Side-chain variants of a minibinder against 5-hydroxyisourate hydrolase

This site on 5-hydroxyisourate hydrolase posed a problem of mixed chemistry. Its strands carried leucine, valine and proline beside a histidine, while the surrounding loops presented charged side chains, a tyrosine and exposed backbone. A binder had to cover the nonpolar surface without stranding polar groups away from water.

The target sequence was: MTSADSSPLTTHVLNTGDGVPAAKMDVSLHRLESKLMIWNMLSVGTTNEDGRCSGLVSREAFSPGMYKLRFETGSYWERMGQNSFYPYVEVVFTITETEQRFHLPLLMSRFSYSTYRGS

The starting minibinder, 83 residues long, was: HSAREERLARIAADRRMLRELQEEYDDLDADYRAYKRRYGVDDGNLDSLPPGLRANAERFLGMLAGIRKVMASVRAALERDLQ

All structures and outcomes were computed, and none was measured experimentally.

In the starting model, the binder's first helix ran past target His12, Asp50 and Arg52 to Tyr116, and its second covered target Leu14, Leu107 and the stretch from Thr16 to Val20. Each candidate was made from and compared with the reference, meaning the best design up to that point.

Mutating arginine 16 to methionine, in the first helix, was predicted to be tolerated. The arginine had only grazed target Asp50, and the methionine found no lasting partner, suggesting that the position contributed little. The starting design remained the reference.

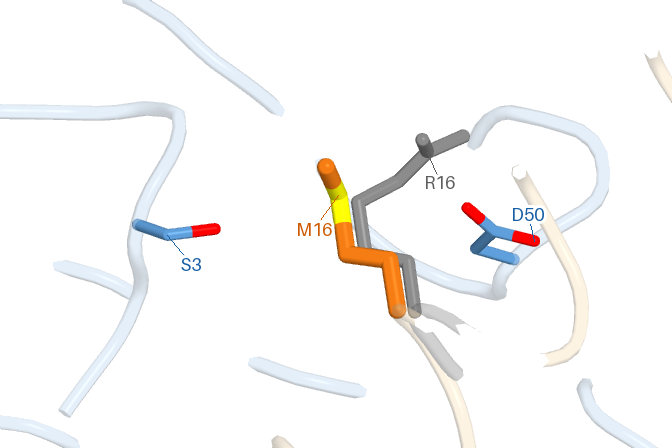
Arginine 16 to methionine near target Ser3 and Asp50, with the old side chain in gray, the new one in orange and target residues in blue. Only one of the repeated predictions is pictured each time, with dashes for its possible hydrogen bonds; the text goes by what most predictions agree on, which may be fewer bonds.

Changing methionine 17 to phenylalanine gave a predicted loss. The methionine had rested against target His12, Pro21 and Asp50. The candidate could not be placed reliably, so its contacts were unknown, but a rigid, wholly nonpolar ring may have suited this partly polar patch poorly.

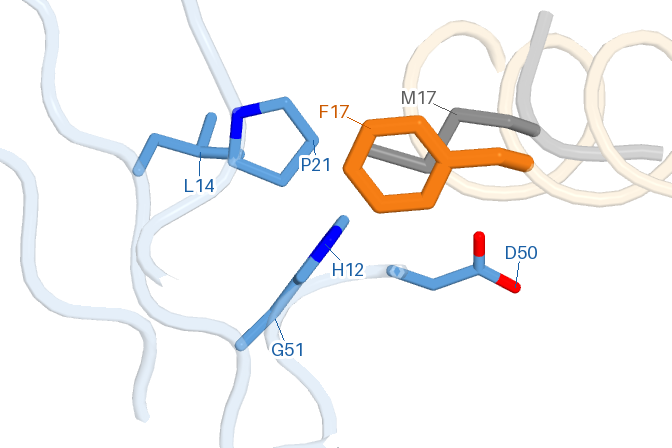
Methionine 17 to phenylalanine, overlaid on the reference pose, with target His12, Pro21 and Asp50.

Changing methionine 17 to tyrosine was predicted to stabilize the complex. Tyrosine kept the packing against target His12, Pro21 and Asp50 and added hydrogen bonds to His12 and the Asp50 backbone. Since phenylalanine offered the same ring without the hydroxyl, that group was the likely source of the advantage. This candidate became the reference.

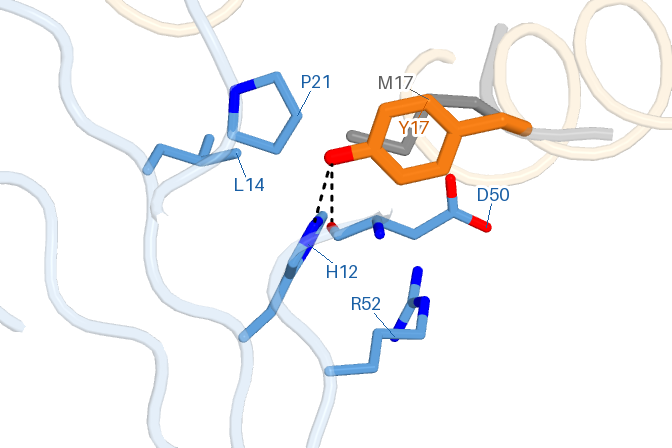
Methionine 17 to tyrosine, with target His12, Pro21 and Asp50.

Methionine 63 to alanine and valine 70 to aspartate, made together in the second helix, were predicted to be severely damaging. The methionine had lain against target Leu107, Ser114 and Tyr116, and the valine against target Leu14, Gly19 and Val20. No dependable arrangement emerged for the candidate. Lost packing, a buried charge or both could have been responsible.

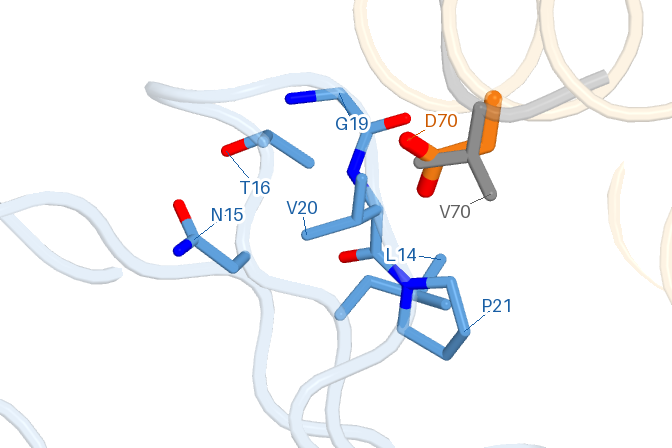
Valine 70 to aspartate from the double mutant, overlaid on the reference pose, with target Leu14, Gly19 and Val20.

On its own, methionine 63 to valine produced a large predicted loss and left the binder's placement uncertain. Valine is nonpolar but short, branched near the backbone and less suited to helices, so it probably could not reproduce methionine's reach to target Leu107, Ser114 and Tyr116.

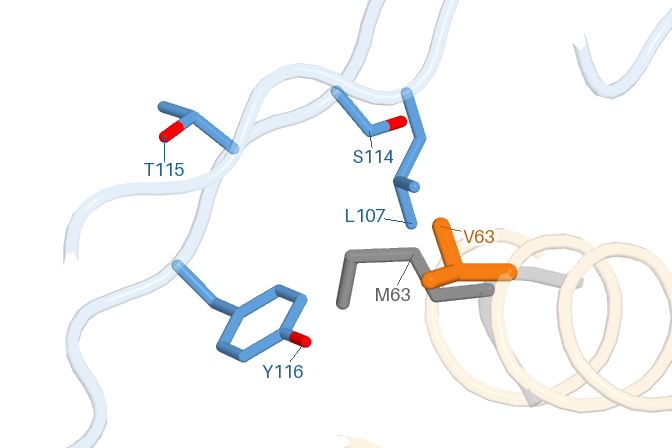
Methionine 63 to valine, with target Leu107, Ser114 and Tyr116.

Valine 70 to aspartate, now alone, was predicted to destabilize the complex greatly, again without a trustworthy geometry. A carboxylate among target Leu14, Gly19 and Val20 would presumably shed its water with little in return. This mutation was sufficient for a large loss, which left the effect of the earlier alanine unresolved.

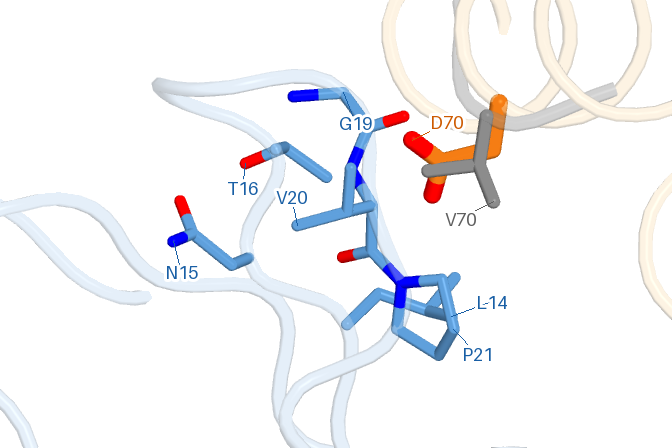
Valine 70 to aspartate alone, overlaid on the reference pose, with target Leu14, Gly19 and Val20.

The opposite charge, introduced by valine 70 to lysine, was also predicted to diminish binding sharply. The model settled on no convincing placement. With both charges disfavored, the surface around target Leu14 and Val20 appeared to need a nonpolar partner, although lysine's length may also have counted.

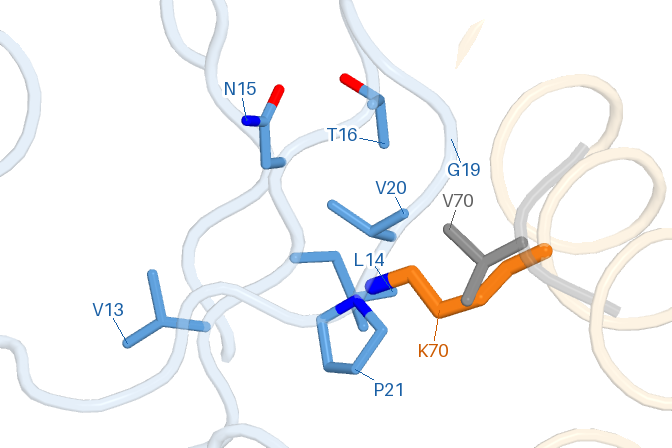
Valine 70 to lysine, overlaid on the reference pose, with target Leu14, Gly19 and Val20.

Isoleucine 67 to tyrosine, in the second helix, was predicted to be advantageous. The isoleucine had scarcely reached target Leu14, Leu107 and Tyr116, whereas the tyrosine packed against them and hydrogen-bonded to Tyr116. The larger side chain seemed to fill an underused space while finding a partner for its polar tip. It joined binder Tyr17 in the reference.

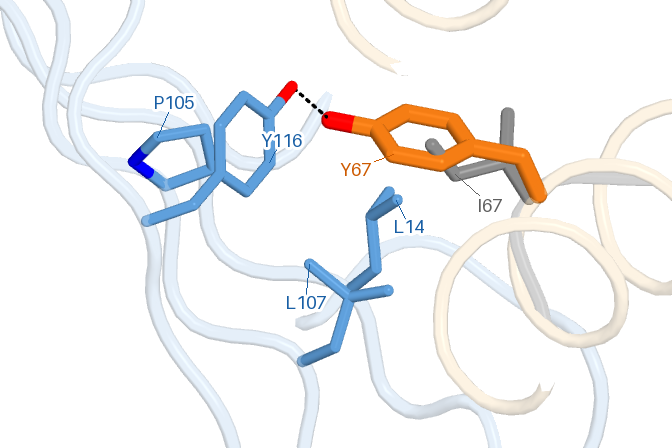
Isoleucine 67 to tyrosine, with target Leu14, Leu107 and Tyr116.

A predicted loss followed from tyrosine 17 to glycine. This position's contacts with target His12, Pro21 and Asp50 disappeared, and glycine may also have loosened the helix. Elsewhere, binder Leu21 gained contact with target His12, and binder Asp31 replaced Tyr67 in packing and hydrogen bonding with target Tyr116. These shifts apparently did not compensate, and the tyrosine was kept.

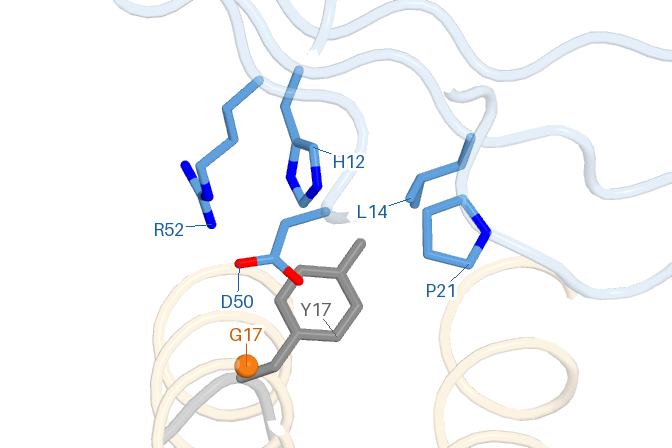
Tyrosine 17 to glycine, with target His12, Pro21 and Asp50.

Serine 73 to asparagine was predicted to boost binding and was carried forward. From the second helix, both residues hydrogen-bonded to the backbone of target Gly19, so the contacts did not explain the difference. The longer amide may have reached that backbone with better geometry.

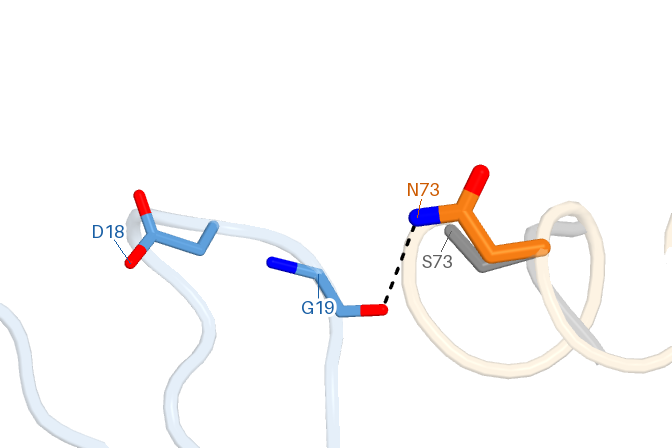
Serine 73 to asparagine, with target Asp18 and Gly19.

Pairing methionine 63 to tryptophan with lysine 69 to methionine brought a large predicted loss. The tryptophan still touched target Leu107 and Tyr116 and formed a hydrogen bond to Ser114. Binder Met69 stayed against target Gly19 but lacked the lysine's hydrogen bonds to the Thr16 and Gly17 backbone. Binder Leu21 also lost target Leu14, and binder Arg59 lost a hydrogen bond to the target Thr115 backbone. The bulky indole may have displaced the helices, but the two mutations could not be separated.

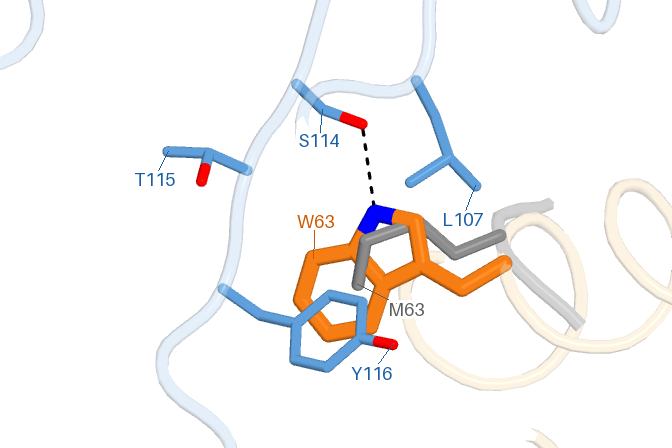
Methionine 63 to tryptophan, with target Leu107, Ser114, Thr115 and Tyr116.

Leucine 21 to lysine was predicted to be highly damaging. The leucine had given the first helix a nonpolar contact with target Leu14, and the candidate had no well-defined bound position. A charge at that spot was probably costly to bury.

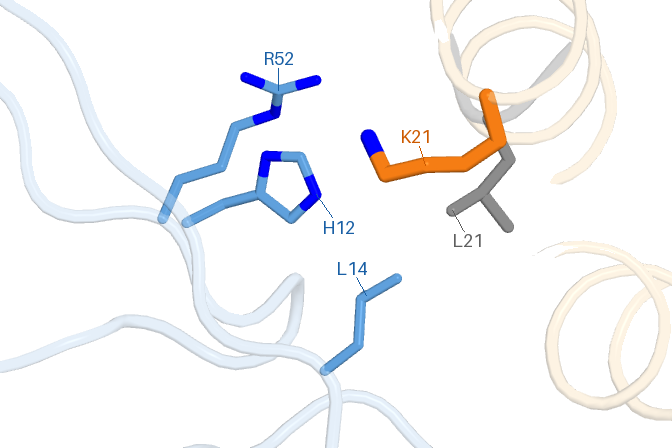
Leucine 21 to lysine, with target His12, Leu14 and Arg52.

Alanine 13 to histidine, combined with aspartate 31 to glutamine, gave a predicted gain. Where alanine had made no persistent contact, histidine packed against target Asp50 and hydrogen-bonded to it. Further along the first helix, the aspartate had merely brushed target Arg117, while the longer, neutral glutamine hydrogen-bonded to its backbone. Either mutation or both could have supplied the gain, and both entered the reference.

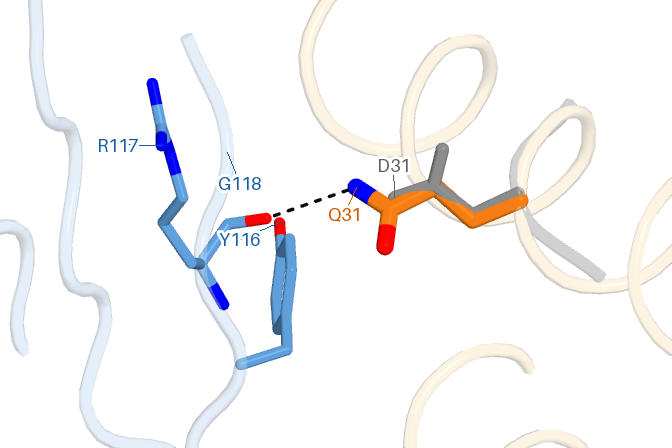
Aspartate 31 to glutamine, with target Tyr116, Arg117 and Gly118.

Returning glutamine 31 to aspartate while changing methionine 63 to asparagine was predicted to destabilize the complex. The hydrogen bond to the target Arg117 backbone was lost. The asparagine touched target Leu107 and hydrogen-bonded to Ser114 but gave up packing against Thr115 and Tyr116, and binder Arg59 released the target Thr115 backbone. Contacts thinned at both positions, so neither mutation could be singled out.

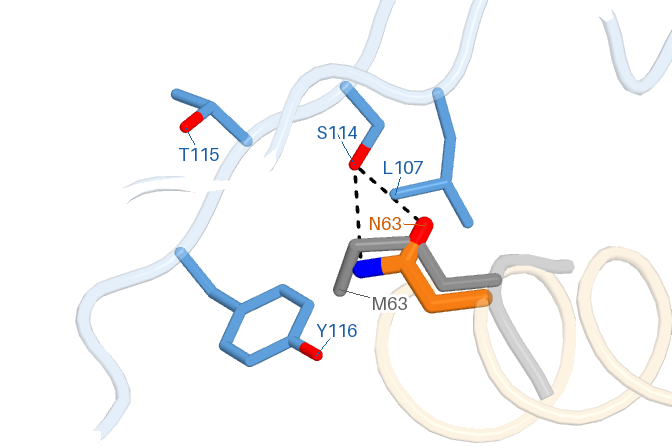
Methionine 63 to asparagine, with target Leu107, Ser114, Thr115 and Tyr116.

Arginine 16 to lysine left predicted binding essentially unchanged. The arginine had no consistent partner in this reference, and the lysine's contact with target Met1 brought no evident benefit. As with the earlier methionine, the position behaved as peripheral, and the arginine stayed.

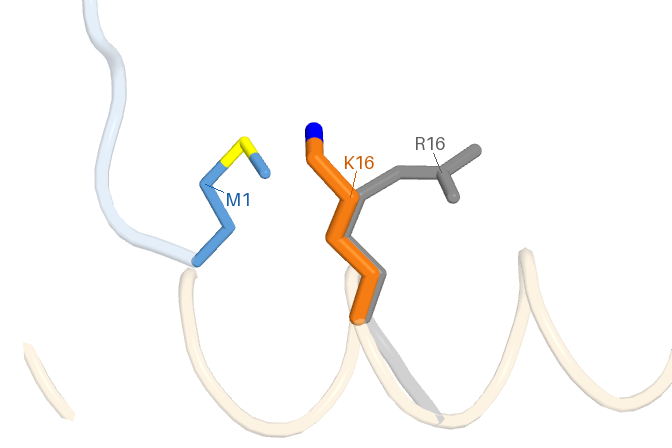
Arginine 16 to lysine, with target Met1.

For valine 70 to tyrosine, the predicted loss was large. The tyrosine retained contact with target Leu14, Gly19 and Val20, spread onto Asn15 and Thr16, and hydrogen-bonded to the backbone from Leu14 to Thr16. However, binder Leu21 came away from target Leu14. The ring may have propped the interface open, so that richer local contacts came with a poorer overall fit.

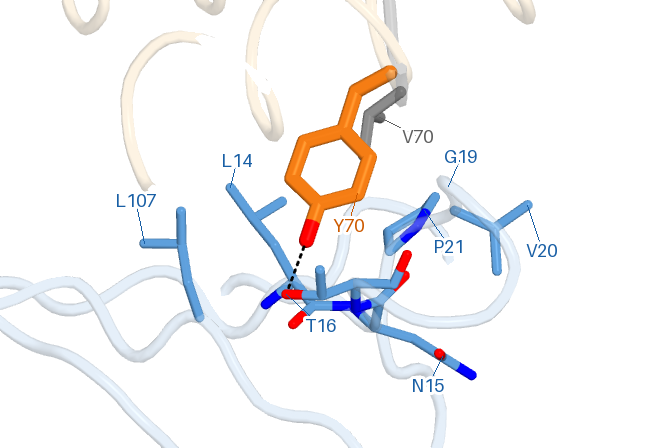
Valine 70 to tyrosine, with target Leu14, Asn15, Thr16, Gly19 and Val20.

Leucine 28 to aspartate, in the first helix, was predicted to diminish binding substantially. Both side chains lay against target Tyr116, and binder Glu24 even gained a backbone hydrogen bond with that residue, so the contacts alone did not account for the result. Plausibly, a carboxylate was a poor substitute for hydrocarbon beside the aromatic ring.

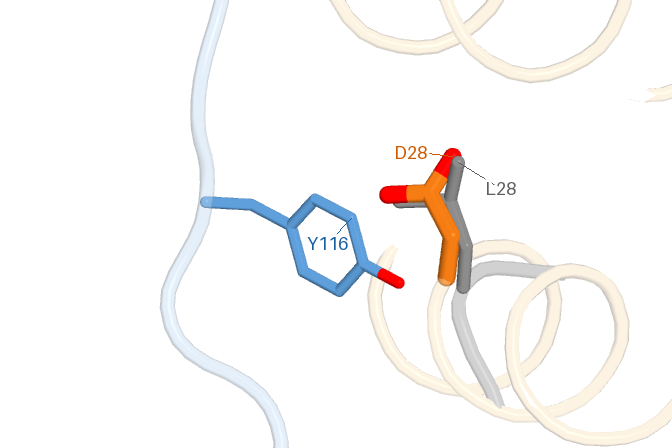
Leucine 28 to aspartate, with target Tyr116.

Lysine 69 to arginine, together with alanine 72 to arginine, was predicted to be tolerated without a gain. The lysine had touched target Gly19 and hydrogen-bonded to the Gly17 backbone, and its replacement bonded to the Thr16 backbone instead. Binder Arg72, like the alanine, had no sustained contact. One grip on the loop seemed to substitute for another, and the reference was retained.

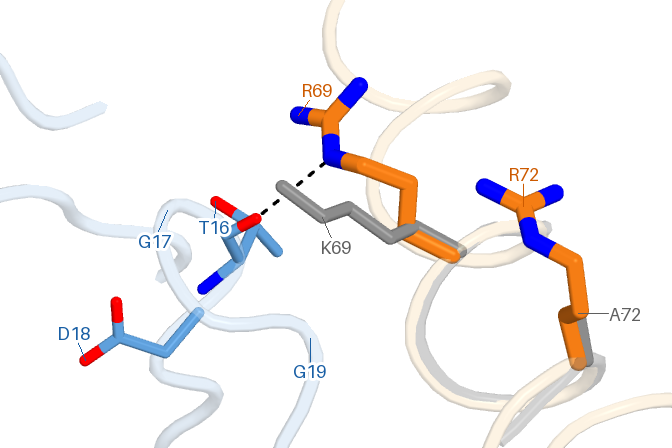
Lysine 69 to arginine and alanine 72 to arginine, with target Thr16, Gly17, Asp18 and Gly19.

The best design overall carried alanine 13 to histidine, methionine 17 to tyrosine, aspartate 31 to glutamine, isoleucine 67 to tyrosine and serine 73 to asparagine. It showed a large predicted gain over the start, with a confidently modelled interface.

Its sequence was: HSAREERLARIAHDRRYLRELQEEYDDLDAQYRAYKRRYGVDDGNLDSLPPGLRANAERFLGMLAGYRKVMANVRAALERDLQ

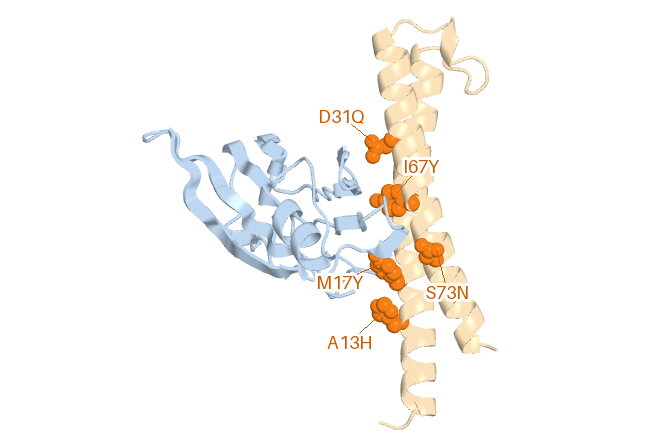
The whole final complex, with the target in pale blue, the binder in pale orange and side chains that differ from the start as orange spheres.

Taken together, the predictions favored a closely fitted nonpolar core: binder Leu21 and a compact Val70 against target Leu14, binder Leu28 against target Tyr116, and a long, flexible binder Met63 across target Leu107 and Ser114 to Tyr116. They favored tyrosine at binder positions 17 and 67, where a ring could pack while its hydroxyl found a partner, target His12 and Tyr116 respectively.

Around that core, the preferred design placed polar side chains: binder His13 at target Asp50, and binder Gln31, Arg59, Lys69 and Asn73 on exposed target backbone. Binder Glu20 and Glu24 formed salt bridges with target Arg52, although these glutamates, like Arg59, were never varied. Binder position 16 accepted both substitutions tried. The predictions argued against introducing charge at binder positions 21, 28 and 70, a bulky ring at 70, phenylalanine or glycine at 17, and a short, branched side chain at 63, where every candidate lacking methionine fared worse.